# Binding a strand edge on OsmC

An exposed β-strand edge poses a chemical problem: its backbone offers hydrogen bonds, but water can supply those too, so a binder must also suit the surrounding side chains. On this target, the osmotically inducible protein OsmC from Syntrophomonadaceae, those mix hydrophobic, polar and charged groups.

Target sequence: MKGVRTIDANLKTVQLTVDWEHIGVKSIARAGEQTVVEMGKGANSQSEDKGASPMETFLSSLGGCIIVFLAGLAEKRRLTINNIRIYIEGDYDPRGMSSSSSGIRPGFQQIRYQVVVDSPDNPEVIRKVIAYAVKACPIKDTIMQGTAVIETQLSQEPQMATIS

Starting minibinder: SEEERQRIFNELFDTAVAAFRLNSAAARSSDEERKAELRARAAVHEARVKELAKQLGTRQYFHPVTLDNPEGEVQVVN

The predicted pose of the binder on its target:
């Protein structure tokens, strides 16, 4: 374990299980036994599997992340915040989800948002708190950096070590 | 009243969203005439936001992140 001491000691892991509910596309995410998120076909769907879509849930996590940091810092500094509200939108090309698509990627191509805060407090402080919340947000950073999604392969214990 | 202040804030937010969507559409347009038309419509909503902010009596802070303003500073309306 030499050479990995500080990195391993500081990392935290967020863990979820997502189950298909056998009602259309409905799914439930759980952390341990706690239900965290329920997902469906979309907030405006008319079917029995209605509910926030995965894309809507993804965008909502960005907004929630900013609110956590903004409201948390405001509370810690005892600032008065009357309201926080965030509008978020994202563009994607649904042709990218088709098996016949010719190189159109399916993900969001642009995400736009507007944070609105109502506060009677010192404007120099409130500006910095908003800027900090947006800068510190891990979800925004994950999106901006293009964090890798790595497929975990079934691995055999020290298969690589025995080959050398 | 608290209920009235919340109602005014809801309208302010919805009006700001309308302006935000129009400005975003303008940023994506390559037609200068259409771009100018969208910006003019957004300006009407922005003027209304200022009126609503005066009714609330507290500073309103806006942090838009858009194609035209990817690192925009926090804007204050009083």
């Amino acid at each position: 374990m030499k050479g990995v001491r500080t990195i391993d000691a500081n990392l935290k892991t967020v863990q979820l299980t997502v189950d298909w509910e056998h009602i259309g596309v409905k799914s439930i995410a759980r952390a341990g036994e706690q239900t965290v998120v329920e997902m469906g076909k979309g907030a405006n769907s008319q079917s029995e599997d209605k509910g926030a879509s995965p894309m809507e849930t993804f965008l909502s996590s960005l907004g929630g992340c900013i609110i956590v940091f903004l409201a948390g810092l405001a509370e810690k500094r005892r600032l008065t915040i009357n309201n926080i509200r965030i509008y978020i939108e994202g563009d994607y090309d649904p042709r990218g989800m088709s098996s016949s698509s010719s190189g159109i990627r399916p993900g969001f191509q642009q995400i736009r948002y507007q944070v609105v805060v109502d506060s009677p407090d010192n404007p120099e402080v409130i500006r910095k708190v908003i800027a900090y919340a947006v800068k510190a947000c891990p979800i925004k950073d994950t999106i901006m950096q293009g964090t890798a999604v790595i497929e975990t392969q079934l691995s055999q214990e020290p298969q690589m070590a025995t080959i050398s | 009243s608290e209920e009235e202040r919340q109602r005014i804030f809801n309208e302010l937010f919805d009006t700001a969203v309308a302006a935000f969507r129009l400005n975003s559409a303008a940023a994506r347009s390559s037609d200068e005439e259409r771009k100018a038309e969208l910006r003019a419509r957004a300006a009407v909503h922005e003027a209304r936001v200022k009126e609503l902010a005066k009714q609330l009596g507290t500073r309103q802070y806006f942090h838009p992140v858009t194609l035209d303003n990817p690192e925009g500073e926090v804007q204050v309306v009083n």

All structures and outcomes here come from computation, not experiment.

The 78-residue binder pairs its first strand with the target's Tyr113 to Ser119 and lays its first helix across the adjoining sheet. Each variant is made from the baseline, the best design so far, and compared with it. Edits are always in the binder, and residues numbered above 78 are the target's.

## p.Phe9Trp

Is p.Phe9Trp bad news for predicted binding?

Result: No, it is good news. In the binder's first helix, Trp9 covers the same target residues as Phe9: Asn83, Arg85, Val116 and Asp118. The larger ring plausibly fills this patch more completely, and the binder's Gln6 gains a hydrogen bond to Asn83. This variant becomes the baseline.

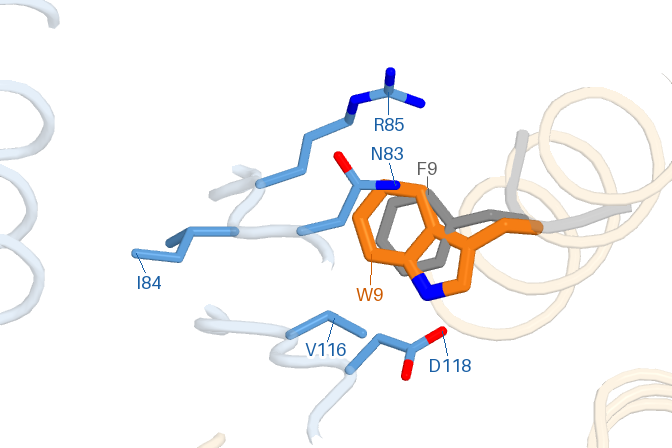
Position 9 with the old Phe in gray, the new Trp in orange, and target residues including Asn83, Arg85, Val116 and Asp118 in blue. These views use one predicted model apiece and draw its polar contacts as dashes; the text follows the consensus of the predictions, so the two can differ.

## p.Trp9Arg and p.Gln60Leu

How would binding shift with p.Trp9Arg and p.Gln60Leu?

Result: It would likely weaken greatly. The complex cannot be modelled with confidence, so the new contacts are unknown. Arginine replaces a broad ring with a positive charge near the target's Arg85, while leucine cannot make the hydrogen bond from the binder's strand to Asp118. Either could be responsible.

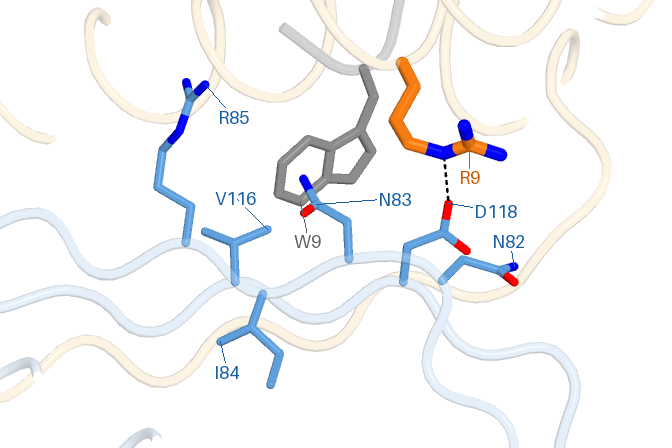
The p.Trp9Arg edit, with target Asn83, Arg85, Val116 and Asp118.

## p.Asp68Glu

Is p.Asp68Glu a help, a hindrance or neither?

Result: Neither, the prediction says. This binder loop position makes no lasting target contact with either acid, so the extra length seems to have nothing to reach.

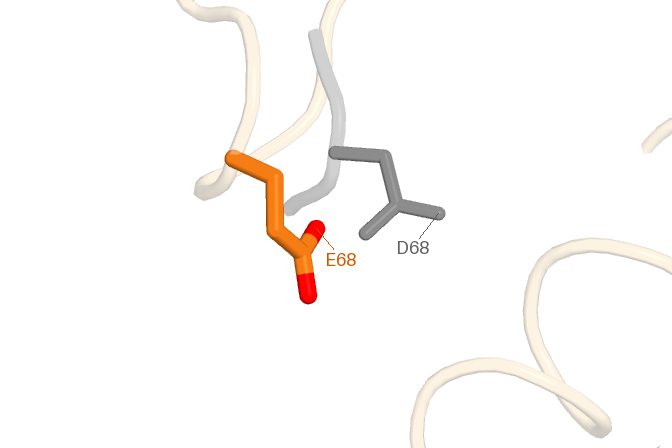
The p.Asp68Glu edit, with no target residue close enough to draw.

## p.Phe13Leu and p.Gln60Leu

Before p.Phe13Leu and p.Gln60Leu go on the order sheet, do they hurt binding?

Result: Yes, predicted binding suffers badly. In the first helix, Leu13 keeps the target's Arg85 and Val116 but loses Ile86 and Tyr87. Leu60 still touches Asp118, without a hydrogen bond. The binder's Arg5, Gln6 and Asn10 also lose their polar links to the target. Lost ring coverage and lost polar pairing may both contribute.

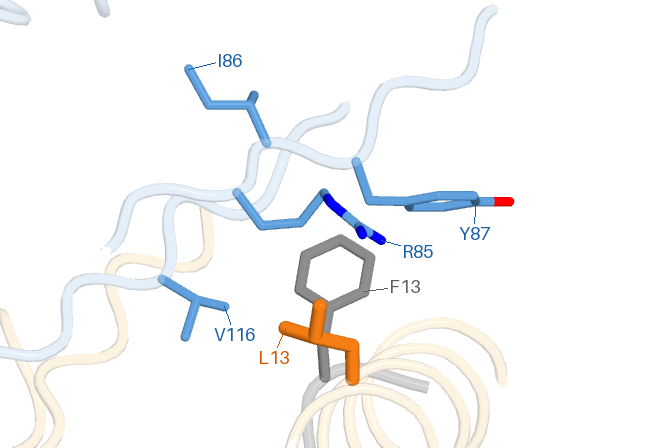
The p.Phe13Leu edit, with target Arg85, Ile86, Tyr87 and Val116.

## p.His63Leu and p.Pro64Ser

Can the variant with p.His63Leu and p.Pro64Ser out-bind the baseline?

Result: Yes, it is predicted to. Both edits lie in the pairing strand. Like histidine, Leu63 bonds through its backbone to the target's Val115 and rests on Ile130 and Val134, hydrophobic helix residues that may prefer leucine. Ser64 hydrogen-bonds to Gln114, which proline only grazes, and removes a residue that fits strands poorly. The binder's Tyr61 and Val76 lose contact with Arg127. Neither edit can be credited alone, and both join the baseline.

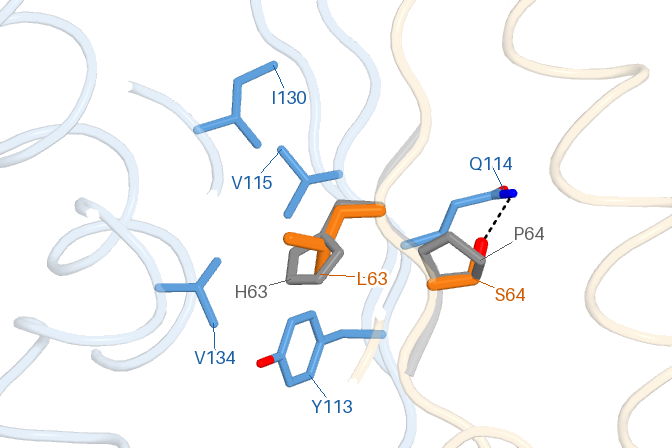
The p.His63Leu and p.Pro64Ser edits, with target Tyr113, Gln114, Val115, Ile130 and Val134.

## p.Val65Gly

Does p.Val65Gly make this a weaker binder?

Result: No, predicted binding is about the same. Glycine keeps the strand's backbone bond to the target's Tyr113 but loses the side-chain packing there. The binder's Thr66 now reaches Gln110, and its Leu67 reaches Tyr113 and Lys140, which may compensate. The baseline keeps valine.

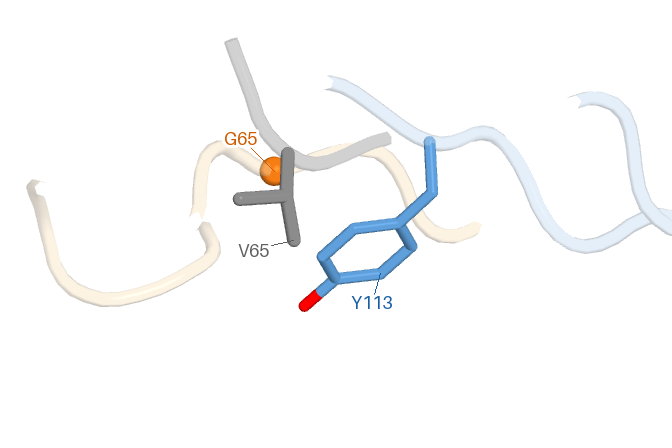
The p.Val65Gly edit, with target Tyr113.

## p.Val65Gly and p.Leu67Ile

Are p.Val65Gly and p.Leu67Ile together bad news for binding?

Result: No, they are predicted to be neither good nor bad. Gly65 again keeps its backbone bond. In the loop, where the baseline's Leu67 only brushes the target's Gln110, Ile67 forms a backbone bond to Ile111 and nestles against Ile111, Tyr113, Lys140, Ile143 and Met144. The contacts do not explain why this brings no gain.

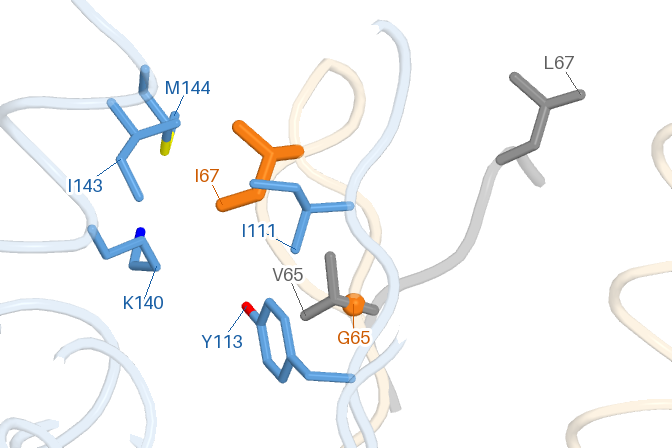
The p.Val65Gly and p.Leu67Ile edits, with the old binder overlaid on the new pose beside target Ile111, Tyr113, Lys140, Ile143 and Met144.

## p.Ser64Asn and p.Leu67Ile

How would binding shift with p.Ser64Asn and p.Leu67Ile?

Result: It would probably change little. Asn64 preserves the hydrogen bond to the target's Gln114 and adds some packing, suggesting that either small polar residue serves. With Val65 present, Ile67 lies against Gln110 alone.

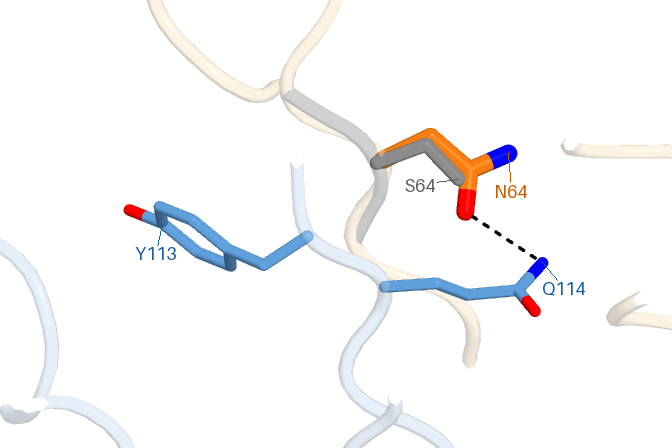
The p.Ser64Asn edit, with target Tyr113 and Gln114.

## p.Leu12Phe

What is the verdict on p.Leu12Phe: help, hindrance or neither?

Result: A predicted hindrance. Both side chains at this helix position hardly reach the target's Val116, so the ring adds bulk without useful coverage. The binder's Gln6 loses its bond to Asn83, but that also happens in the preceding neutral variant. The contacts leave the decline unexplained.

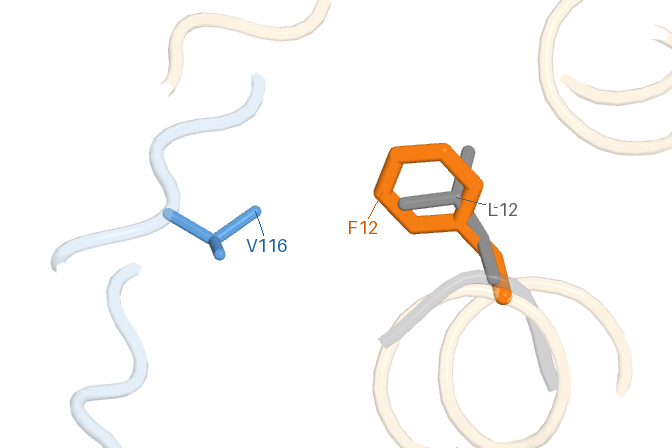
The p.Leu12Phe edit, with target Val116.

## p.Phe13Tyr and p.Thr66Ile

Would ordering p.Phe13Tyr with p.Thr66Ile hurt binding?

Result: Yes, modelled binding drops sharply. Tyr13, like Leu13 earlier, retains the target's Arg85 and Val116 but loses Ile86 and Tyr87. In the loop, Ile66 packs against Gln110 and Arg112, where threonine only skims Arg112. The repeated loss suggests a close fit for phenylalanine, though neither replacement is tested alone.

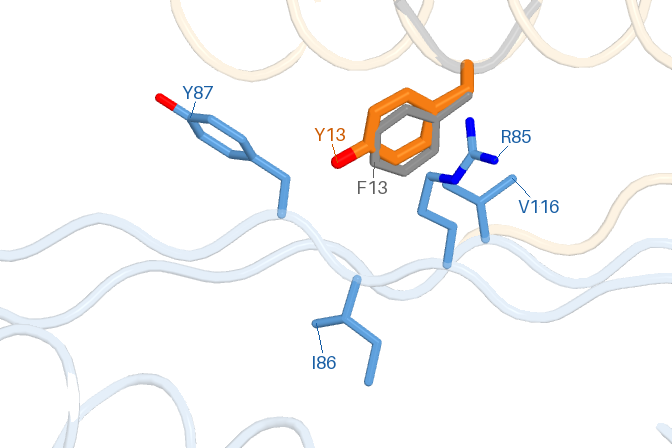
The p.Phe13Tyr edit, with target Arg85, Ile86, Tyr87 and Val116.

## p.Ala16Arg and p.Phe62Tyr

Can the variant with p.Ala16Arg and p.Phe62Tyr out-bind the baseline?

Result: No, it is predicted to fall far short. From the helix, Arg16 packs against and hydrogen-bonds to the target's Gln114, which alanine scarcely meets. On the strand, Tyr62 stays on Val116. These contacts do not account for the drop, though burying a charge or a hydroxyl between helix and sheet could be costly.

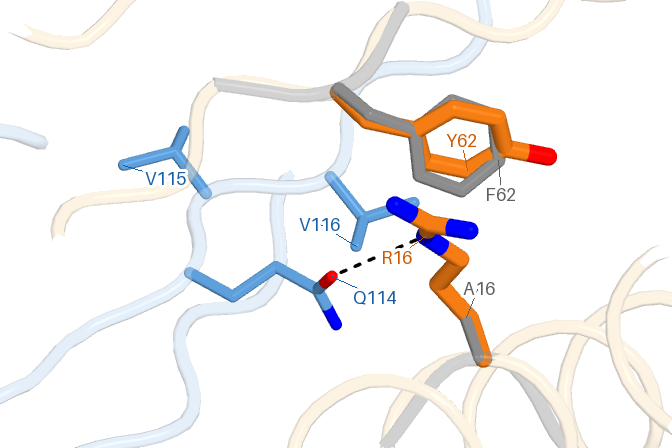
The p.Ala16Arg and p.Phe62Tyr edits, with target Gln114, Val115 and Val116.

## p.Trp9Tyr

Does p.Trp9Tyr make this a weaker binder?

Result: Yes, weaker in the prediction. Tyr9 holds the target's Asn83 and Arg85 but gives up Val116 and Asp118, and the binder's Thr58 leaves Pro120. Phenylalanine spans the whole patch, so smaller size alone cannot explain the lost reach. The hydroxyl may favor a different ring position.

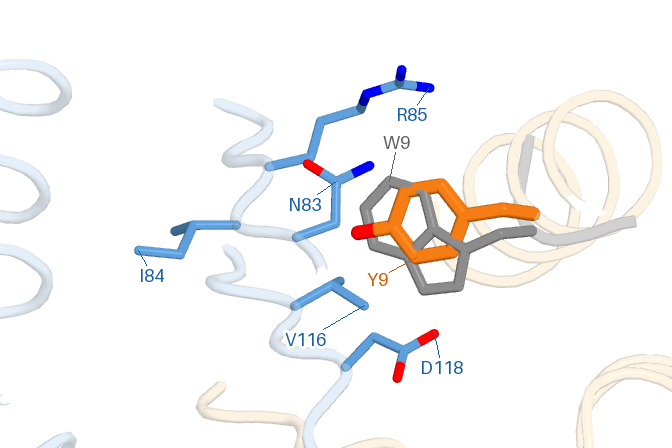
The p.Trp9Tyr edit, with target Asn83, Arg85, Val116 and Asp118.

## p.Arg59Tyr and p.Gln60Arg

Are p.Arg59Tyr and p.Gln60Arg bad news for binding?

Result: Yes, very bad news for predicted binding. At the start of the strand, Tyr59 keeps arginine's backbone bond to the target's Ser119 and its contact with Pro123. Arg60 trades glutamine's hydrogen bond for a salt bridge to Asp118. That looks favorable, so the cause is unclear. Possibly Arg60 competes with the binder's Arg5 for the same acid.

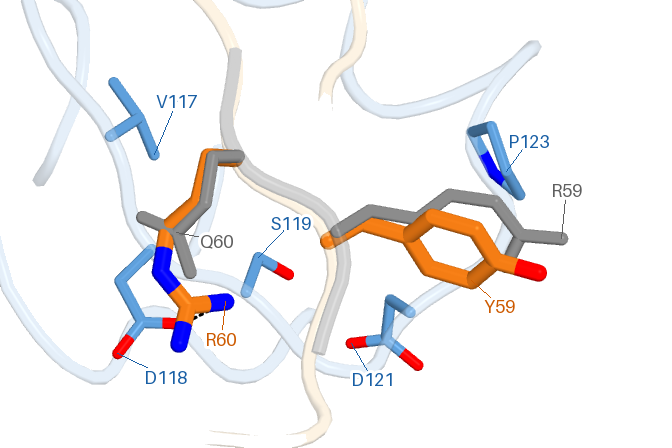
The p.Arg59Tyr and p.Gln60Arg edits, with target Asp118, Ser119, Asp121 and Pro123.

## p.Glu32Pro

How would binding shift with p.Glu32Pro?

Result: It would probably stay about level. Neither residue makes a stable target contact from the binder's second helix. Proline can disrupt helices, but is probably tolerated because this position is near the helix's start.

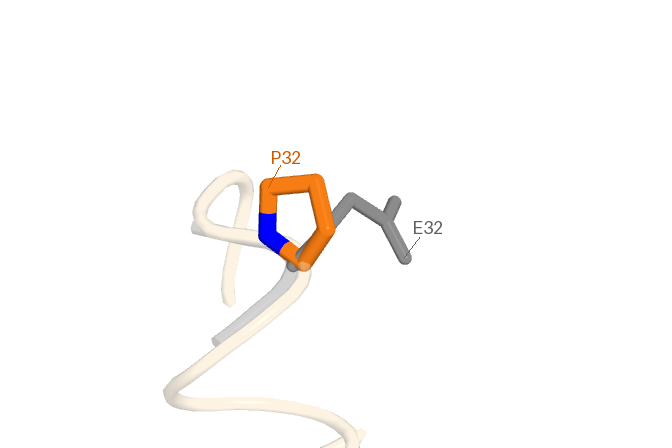
The p.Glu32Pro edit, with no target residue within drawing range.

## p.Thr66Asp

Is p.Thr66Asp a help, a hindrance or neither?

Result: A predicted help. Asp66 settles against the target's Arg112, which threonine only skims. No salt bridge is modelled, but a negative charge plausibly suits this spot, especially with the binder's positive Arg28 also close to Arg112. This variant becomes the baseline.

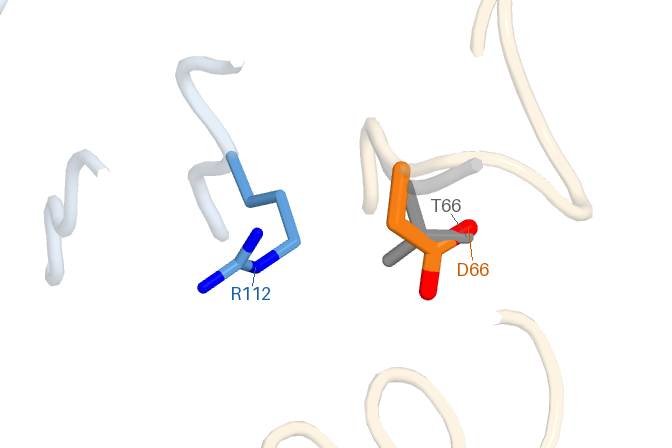
The p.Thr66Asp edit, with target Arg112.

## p.Arg5Lys

Before p.Arg5Lys goes on the order sheet, does it hurt binding?

Result: No, it is predicted to be essentially neutral. In the first helix, Lys5 loses arginine's salt bridge to the target's Asp118 and finds no regular partner, while the binder's Gln6 loses its bond to Asn83. Both links therefore seem dispensable here. The baseline keeps arginine.

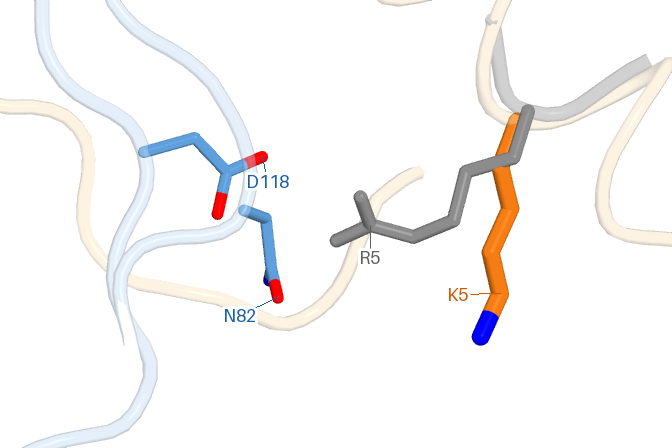
The p.Arg5Lys edit, with target Asn82 and Asp118.

## What this target wants from a binder

The best design carries p.Phe9Trp, p.His63Leu, p.Pro64Ser and p.Thr66Asp. It has a confidently modelled interface and is predicted to bind far better than the starting design.

Final sequence: SEEERQRIWNELFDTAVAAFRLNSAAARSSDEERKAELRARAAVHEARVKELAKQLGTRQYFLSVDLDNPEGEVQVVN

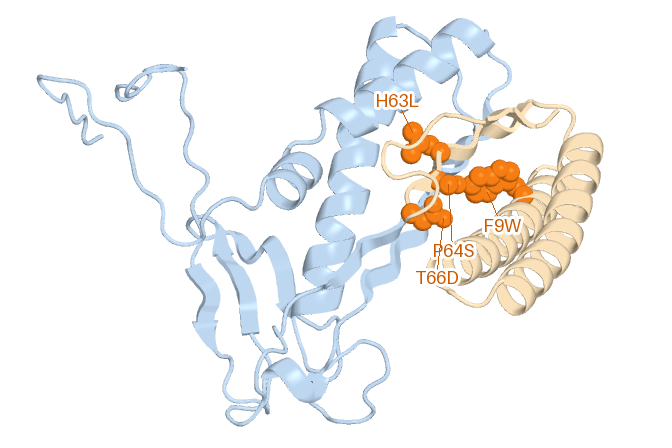
The final complex, with the target in pale blue, the binder in pale orange and the changed side chains as orange spheres.

The modelled interface rests on a paired strand and a helix. Binder positions 59, 61, 63 and 65 make backbone bonds to the target's Ser119, Val117, Val115 and Tyr113, while the binder's Tyr61 and Leu63 meet a largely hydrophobic helix face around Ile130.

On the binder's helix, the predictions favor broad rings over the target's sheet: tryptophan at 9, across Arg85 and Val116, and phenylalanine at 13, reaching Tyr87. The binder's Val17, Phe20 and Arg21 also cover Tyr87, but are never varied.

Along the strand and loop, they favor leucine at 63 together with a small polar residue at 64 facing Gln114, and aspartate at 66 beside Arg112. Glutamine at 60, bonded to Asp118, looks worth keeping, although it is only ever replaced alongside another edit.

The predictions disfavor tyrosine at 9 and phenylalanine at 12. With less certainty, because the edits come in pairs, they also disfavor arginine at 9, replacing Phe13, arginine at 16 with tyrosine at 62, and tyrosine at 59 with arginine at 60. The edits tried at 5, 32, 65, 67 and 68 offer no predicted gain, and an added contact, even a salt bridge, does not guarantee one.